# Side-chain swaps in a minibinder against HypA

The target is HypA from Desulfovibrionaceae, a maturation factor that helps deliver nickel to hydrogenases.

Target sequence: MHEMSIVESILGILREEMVKYDGQKLKKVTLKNGRLAGVVTESLQFAWEALIPGGEFDGAELEIIEVPVKVACGECGEVFSPEHTRCMPCPKCEALLGHKVLEGKELLIDSIEVDDQQ

Starting binder, 94 residues: RRIHIRRKLKEIQYKNVLGNLIEALSAYIIMKIKQDPNIDLDYYLDKFYNDIIDQMEEFVKDDPEDYDKIKDWVEEQLDEHFSYIRYVQEEYKQ

Predicted complex (target, then binder):
């Protein structure tokens, strides 16, 4: 499953980051997921819940912040948020080509929360 | 305590974003062919190519070490989609 592979990549990054926080426990991970990235938030959450229990980050929570698509029309400059990622007609001039993506491309680990281990 | 790390999933991100844009533009051009099989395909594919390359350049501007790998992947996707689009036009022209 594609989302399982994404979570494995996230775990790799987290493993690298947690070296800096030796002796601390990962409590929460916050991702930004741009709608144009094509990753289904619920599927990503399900993959997290399948992979985390019993592992090195057992108990860590995943928070996902969805980022909607925002574009600027390349023909007329109108900034809009399209209803669909497959078809983005400009509401002013109806152009479908040449749009610049301003938001919605994100796929990143924004932050982590750590706590001391007892 | 909360720590802002902002670590990008670069390869997954660019493949998903650019792949979705390529699929969307391909679908648009195929729709135009079905409406008018005699459209100037070279005009539309040139704009398509330039739009995708511009988006790719934004992905690599902060991480230039991946440029050749990303560009090779993008060119492969574009070549596959353009070949199919040209095939569709020939099928509808009869």

The site follows the target strand from L107 to V114 and extends over L36, A37 and the stretch from L96 to K105. The binder's N-terminal segment pairs with that strand, and its first two helices cover the adjoining surface.

All structures and binding changes here are computational predictions, not experimental observations. Each step modifies the best design so far, called the reference, and only improvements carry forward.

## 1. R2→S

Predicted binding is about the same with R2→S. In the binder's first strand, arginine forms a salt bridge with target D110 and a hydrogen bond with S111. Serine only grazes the target, so those interactions appear dispensable.

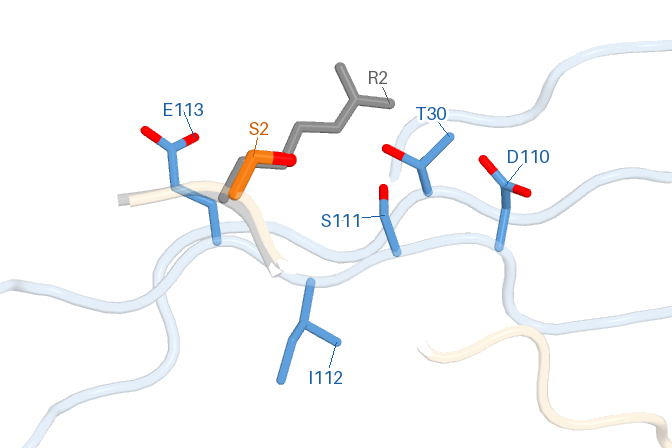
R2→S near target D110, S111 and E113, with the old side chain gray, the new one orange and target residues blue. Here and below, any dashes link polar atoms that lie close in one sampled model; the discussion ignores those that don't recur across predictions.

## 2. I5→L and V17→W

Together, I5→L and V17→W are expected to hurt. In the reference, binder loop residue I5 rests against target E17, I109 and I112, while V17 in helix 1 meets target L36, A37 and K105. The variant has no reliable pose. Crowding by tryptophan is plausible, but either swap could be responsible.

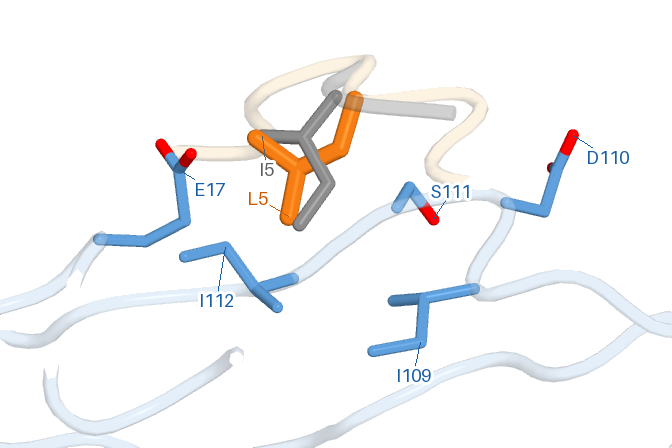
I5→L beside target E17, I109 and I112.

## 3. R2→H and I5→S

The calculation disfavors R2→H with I5→S and cannot place the binder confidently. Since position 2 tolerates serine, the likelier cause is losing the hydrophobic bulk of binder I5.

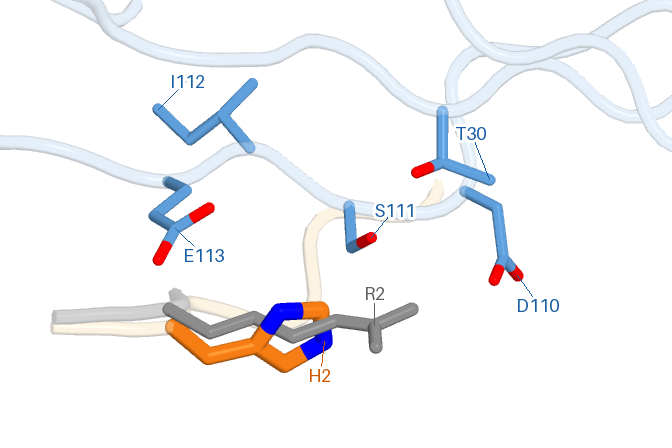
R2→H near target D110, S111 and E113.

## 4. D51→N and Q55→N

With D51→N and Q55→N in helix 2, predicted binding is stronger, and this becomes the reference. Binder N51 keeps aspartate's hydrogen bond to the target G98 backbone and also reaches that of H99. Position 55 trades packing on target V101 and a bond to K105 for backbone hydrogen bonds at H99 and V101.

Asparagine both donates and accepts hydrogen bonds, which probably suits this exposed backbone. Neither swap is tested alone.

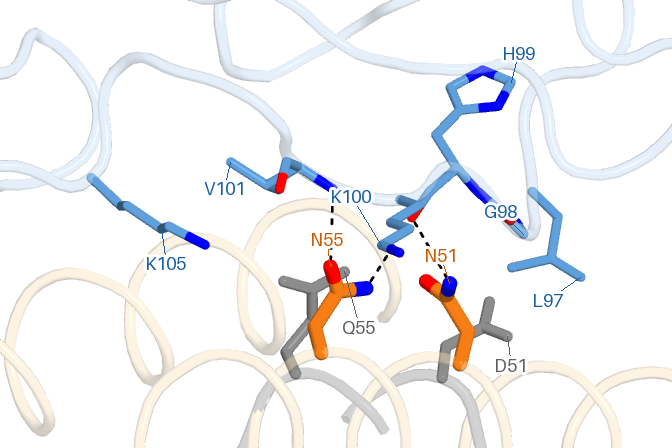
D51→N and Q55→N along target G98, H99, V101 and K105.

## 5. I3→M and K47→H

I3→M with K47→H is inferior by the score. Binder M3 preserves the strand pairing and the packing against target Y21 and V114. In helix 2, histidine gives up lysine's salt bridge to target E75 and its contact with L97, which seems the costlier change.

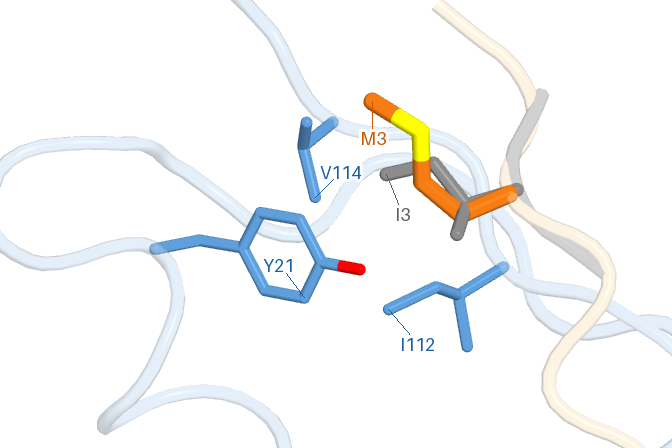
I3→M among target Y21, I112 and V114.

## 6. F59→L

F59→L is expected to help and joins the reference. Both side chains lie against target K105 from helix 2, so the contacts do not explain the gain.

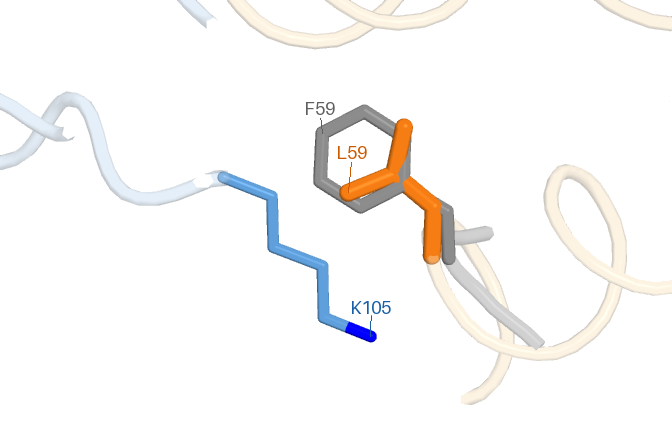
F59→L next to target K105.

## 7. E23→W

Predicted binding is weaker after E23→W. This helix 1 glutamate only brushes target R86, whereas tryptophan packs against it. Losing a negative charge near arginine may outweigh the added contact.

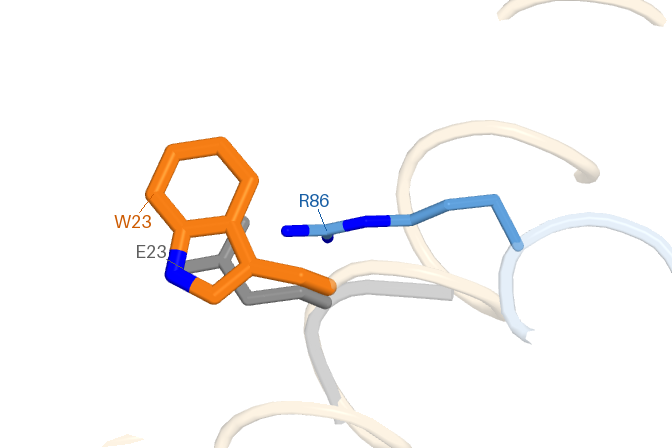
E23→W beside target R86.

## 8. K47→I

The swap K47→I is disfavored by the calculation. Isoleucine still touches target L97 but cannot form a salt bridge with E75. Histidine loses the same bridge in step 5, suggesting that charge matters here.

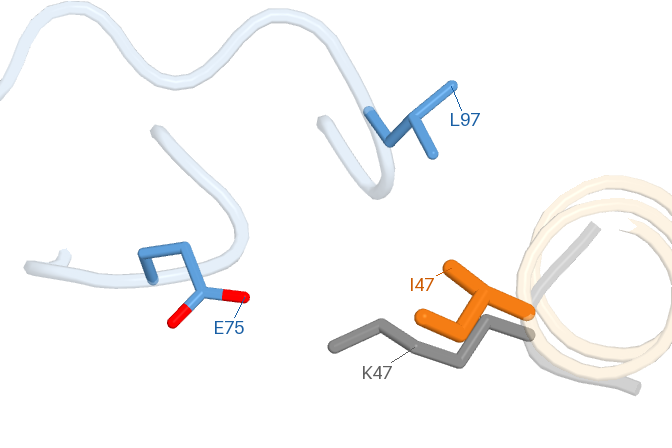
K47→I with target E75 and L97.

## 9. Q13→F

Q13→F makes predicted binding far weaker. From helix 1, glutamine hydrogen-bonds to the target K105 backbone and lies against E106 and L107. No dependable pose emerges for phenylalanine, whose ring cannot supply that bond and may not fit.

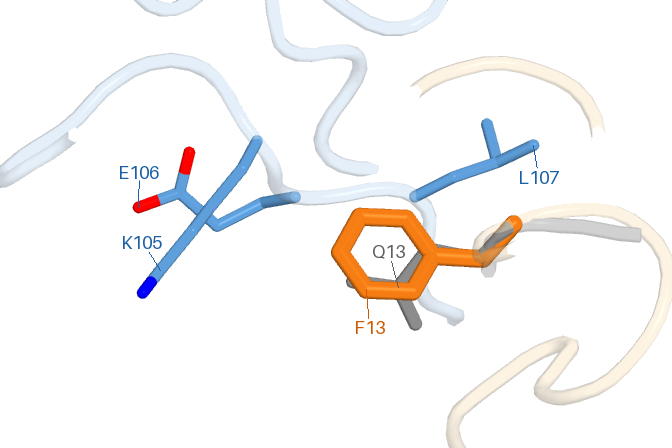
Q13→F near target K105, E106 and L107.

## 10. K8→Q and V17→E

The pair K8→Q and V17→E is far inferior by the score, and its placement is uncertain. In the reference, K8 of the binder's second strand leans on target L108, and binder V17 sits against target L36 and A37. Burying glutamate in that nonpolar patch is a likely penalty, though K8→Q may contribute.

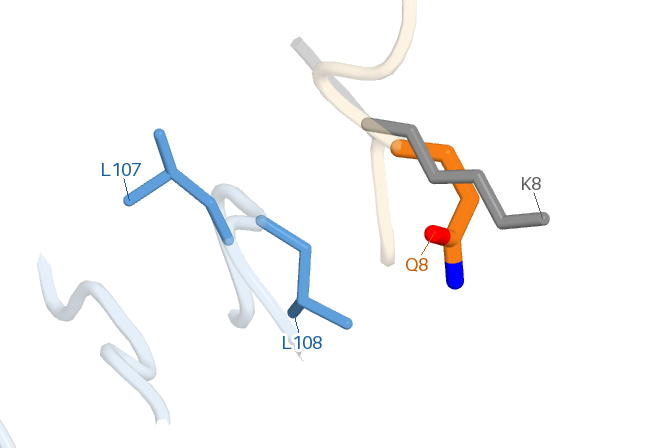
K8→Q beside target L107 and L108.

## 11. I12→R and N20→F

I12→R and N20→F, both in helix 1, are expected to hurt greatly. Arginine loses isoleucine's contact with target I6. Phenylalanine reaches target L36, V69 and M88 but gives up asparagine's hydrogen bond to the L36 backbone. Binder Q13 also loses its backbone bond, suggesting that the disturbance spreads along the helix.

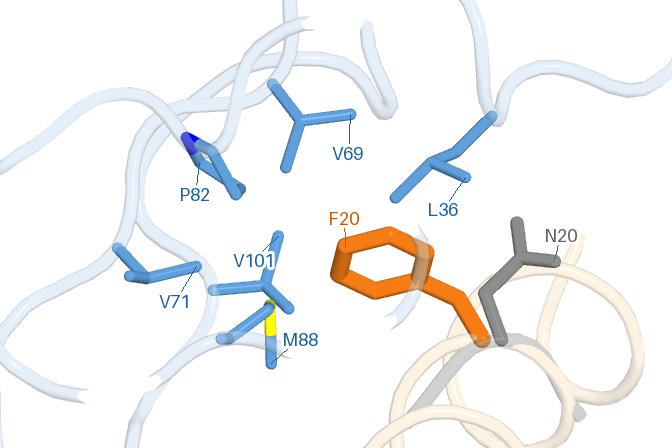
N20→F near target L36, V69 and M88, with the old binder overlaid on the new pose.

## 12. V17→I and E58→K

The calculation strongly disfavors V17→I with E58→K. Valine's packing shrinks to a glancing contact with target A37, perhaps because even a slightly larger residue displaces the helix. Binder E58 lies loosely near target K100 and K105, where lysine finds no lasting contact and may be repelled.

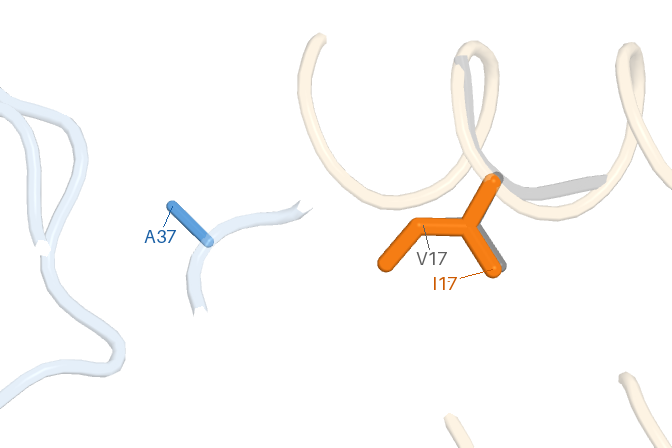
V17→I near target A37, with the old binder overlaid on the new pose.

## 13. F48→I and E58→D

F48→I with E58→D is superior by the score, and both helix 2 swaps enter the reference. Aspartate forms a salt bridge with target K105, which glutamate only skims in the previous reference. Position 48 hardly touches target L97 before or after. The bridge is the visible explanation, but an effect of I48 within the binder remains possible.

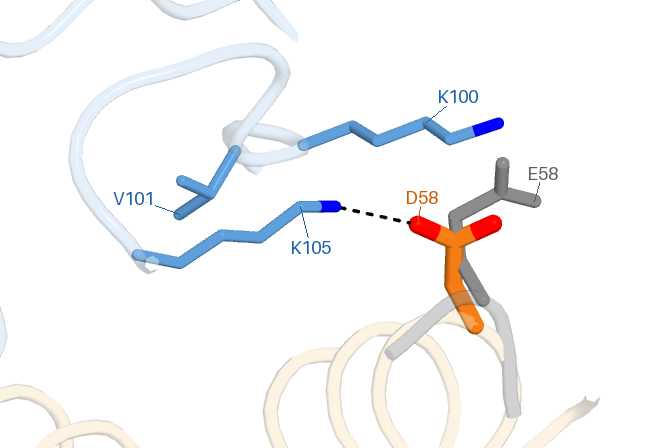
E58→D near target K100, V101 and K105.

## 14. A24→E and N55→L

Predicted binding weakens with A24→E and N55→L. In helix 1, glutamate adds a salt bridge and a backbone hydrogen bond to target R86, which alanine simply rests against. However, leucine cannot make asparagine's bonds to target H99 and V101, and binder N16 and N51 lose theirs to target A37 and G98. These losses may outweigh the new charge pair.

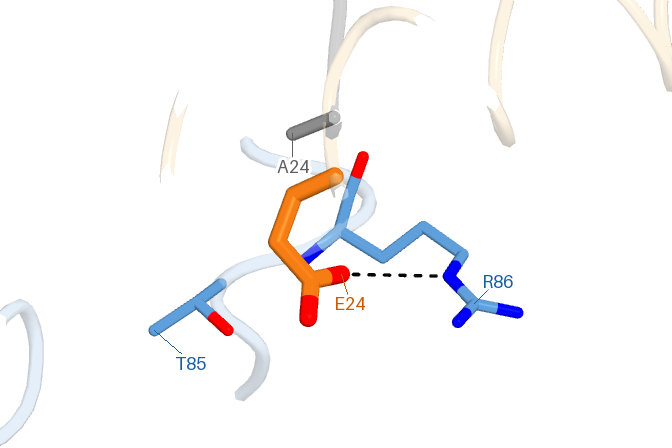
A24→E beside target T85 and R86.

## 15. R2→M

R2→M leaves predicted binding essentially unchanged, so the reference keeps arginine. Methionine stays against target S111 without the hydrogen bond, again suggesting a tolerant position.

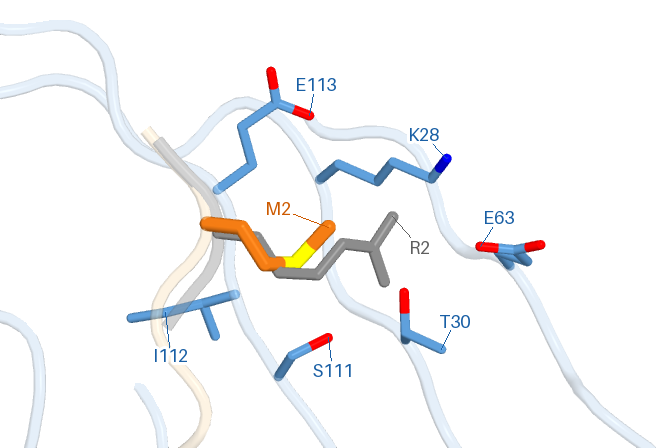
R2→M near target T30, S111 and E113.

## 16. R2→K and N51→D

Combining R2→K with N51→D is expected to hurt badly. Lysine contacts target S111 much as the tolerated methionine does, which points toward position 51. There aspartate keeps the bond to target G98 but loses that to H99, plausibly because a carboxylate cannot donate to a backbone carbonyl.

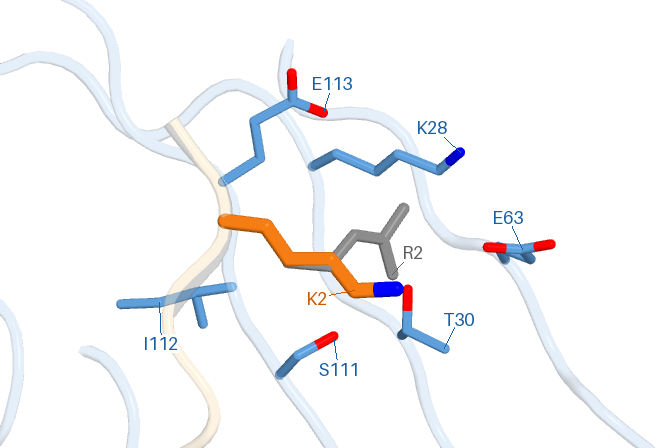
R2→K near target T30, S111 and E113.

## 17. N16→T and N55→M

With N16→T and N55→M, predicted binding is much weaker. Threonine in helix 1 still touches target A37, and methionine packs against target V101, but the asparagines' backbone hydrogen bonds are gone. As in step 14, packing seems a poor substitute, though the cost cannot be divided between the swaps.

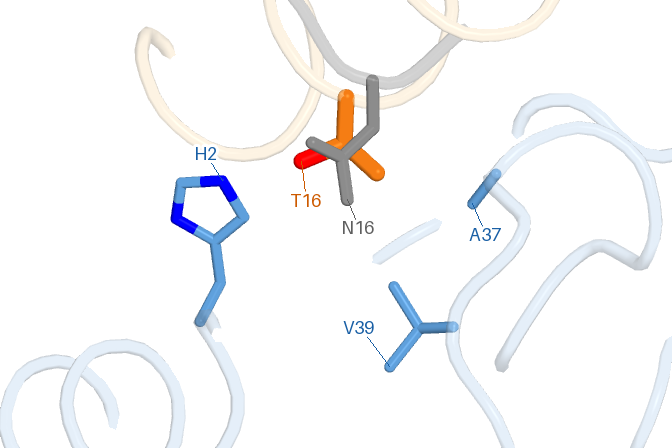
N16→T among target H2, A37 and V39.

## 18. N20→D

N20→D is strongly disfavored by the calculation. The hydrogen bond to the target L36 backbone disappears, leaving faint contact with L36 and G38. The side chains are similar in size, so replacing a donor with a negative charge is the probable cause.

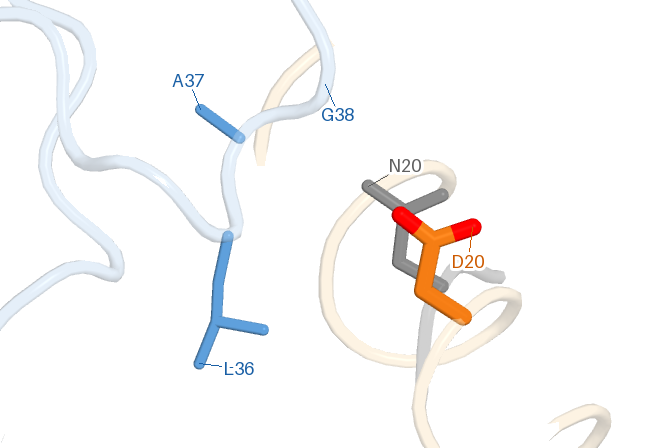
N20→D beside target L36, A37 and G38.

## The resulting design

The best design overall is the reference from step 13: RRIHIRRKLKEIQYKNVLGNLIEALSAYIIMKIKQDPNIDLDYYLDKIYNNIIDNMEDLVKDDPEDYDKIKDWVEEQLDEHFSYIRYVQEEYKQ

It carries F48→I, D51→N, Q55→N, E58→D and F59→L, all in helix 2, and its predicted binding is far stronger than that of the start, with a confidently modelled interface.

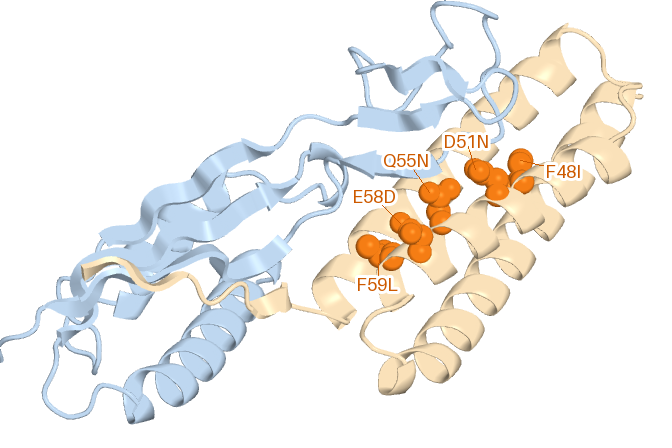
The final complex, with the target pale blue, the binder pale orange and side chains that differ from the start as orange spheres.

## What HypA wants from a binder

The predictions favor neutral amides that hydrogen-bond to the target's backbone: binder Q13 to K105, N16 to A37, N20 to L36, N51 to G98 and H99, and N55 to H99 and V101. Single swaps support Q13 and N20, while the others rest on paired swaps. Complementary charges are also favored, with binder K47 facing target E75 and binder D58 facing target K105.

In the models, the binder's N-terminal segment pairs with the target strand through its backbone and contributes hydrophobic I3, I5 and L9, while position 2 tolerates different side chains. In the binder's helices, leucine is preferred to phenylalanine at 59, and paired swaps suggest keeping nonpolar I12 and compact V17.

The predictions argue against acidic or hydrophobic replacements for the amides, against removing the positive charge at binder position 47, and against bulky aromatics at 13, 20 or 23, even where these add packing.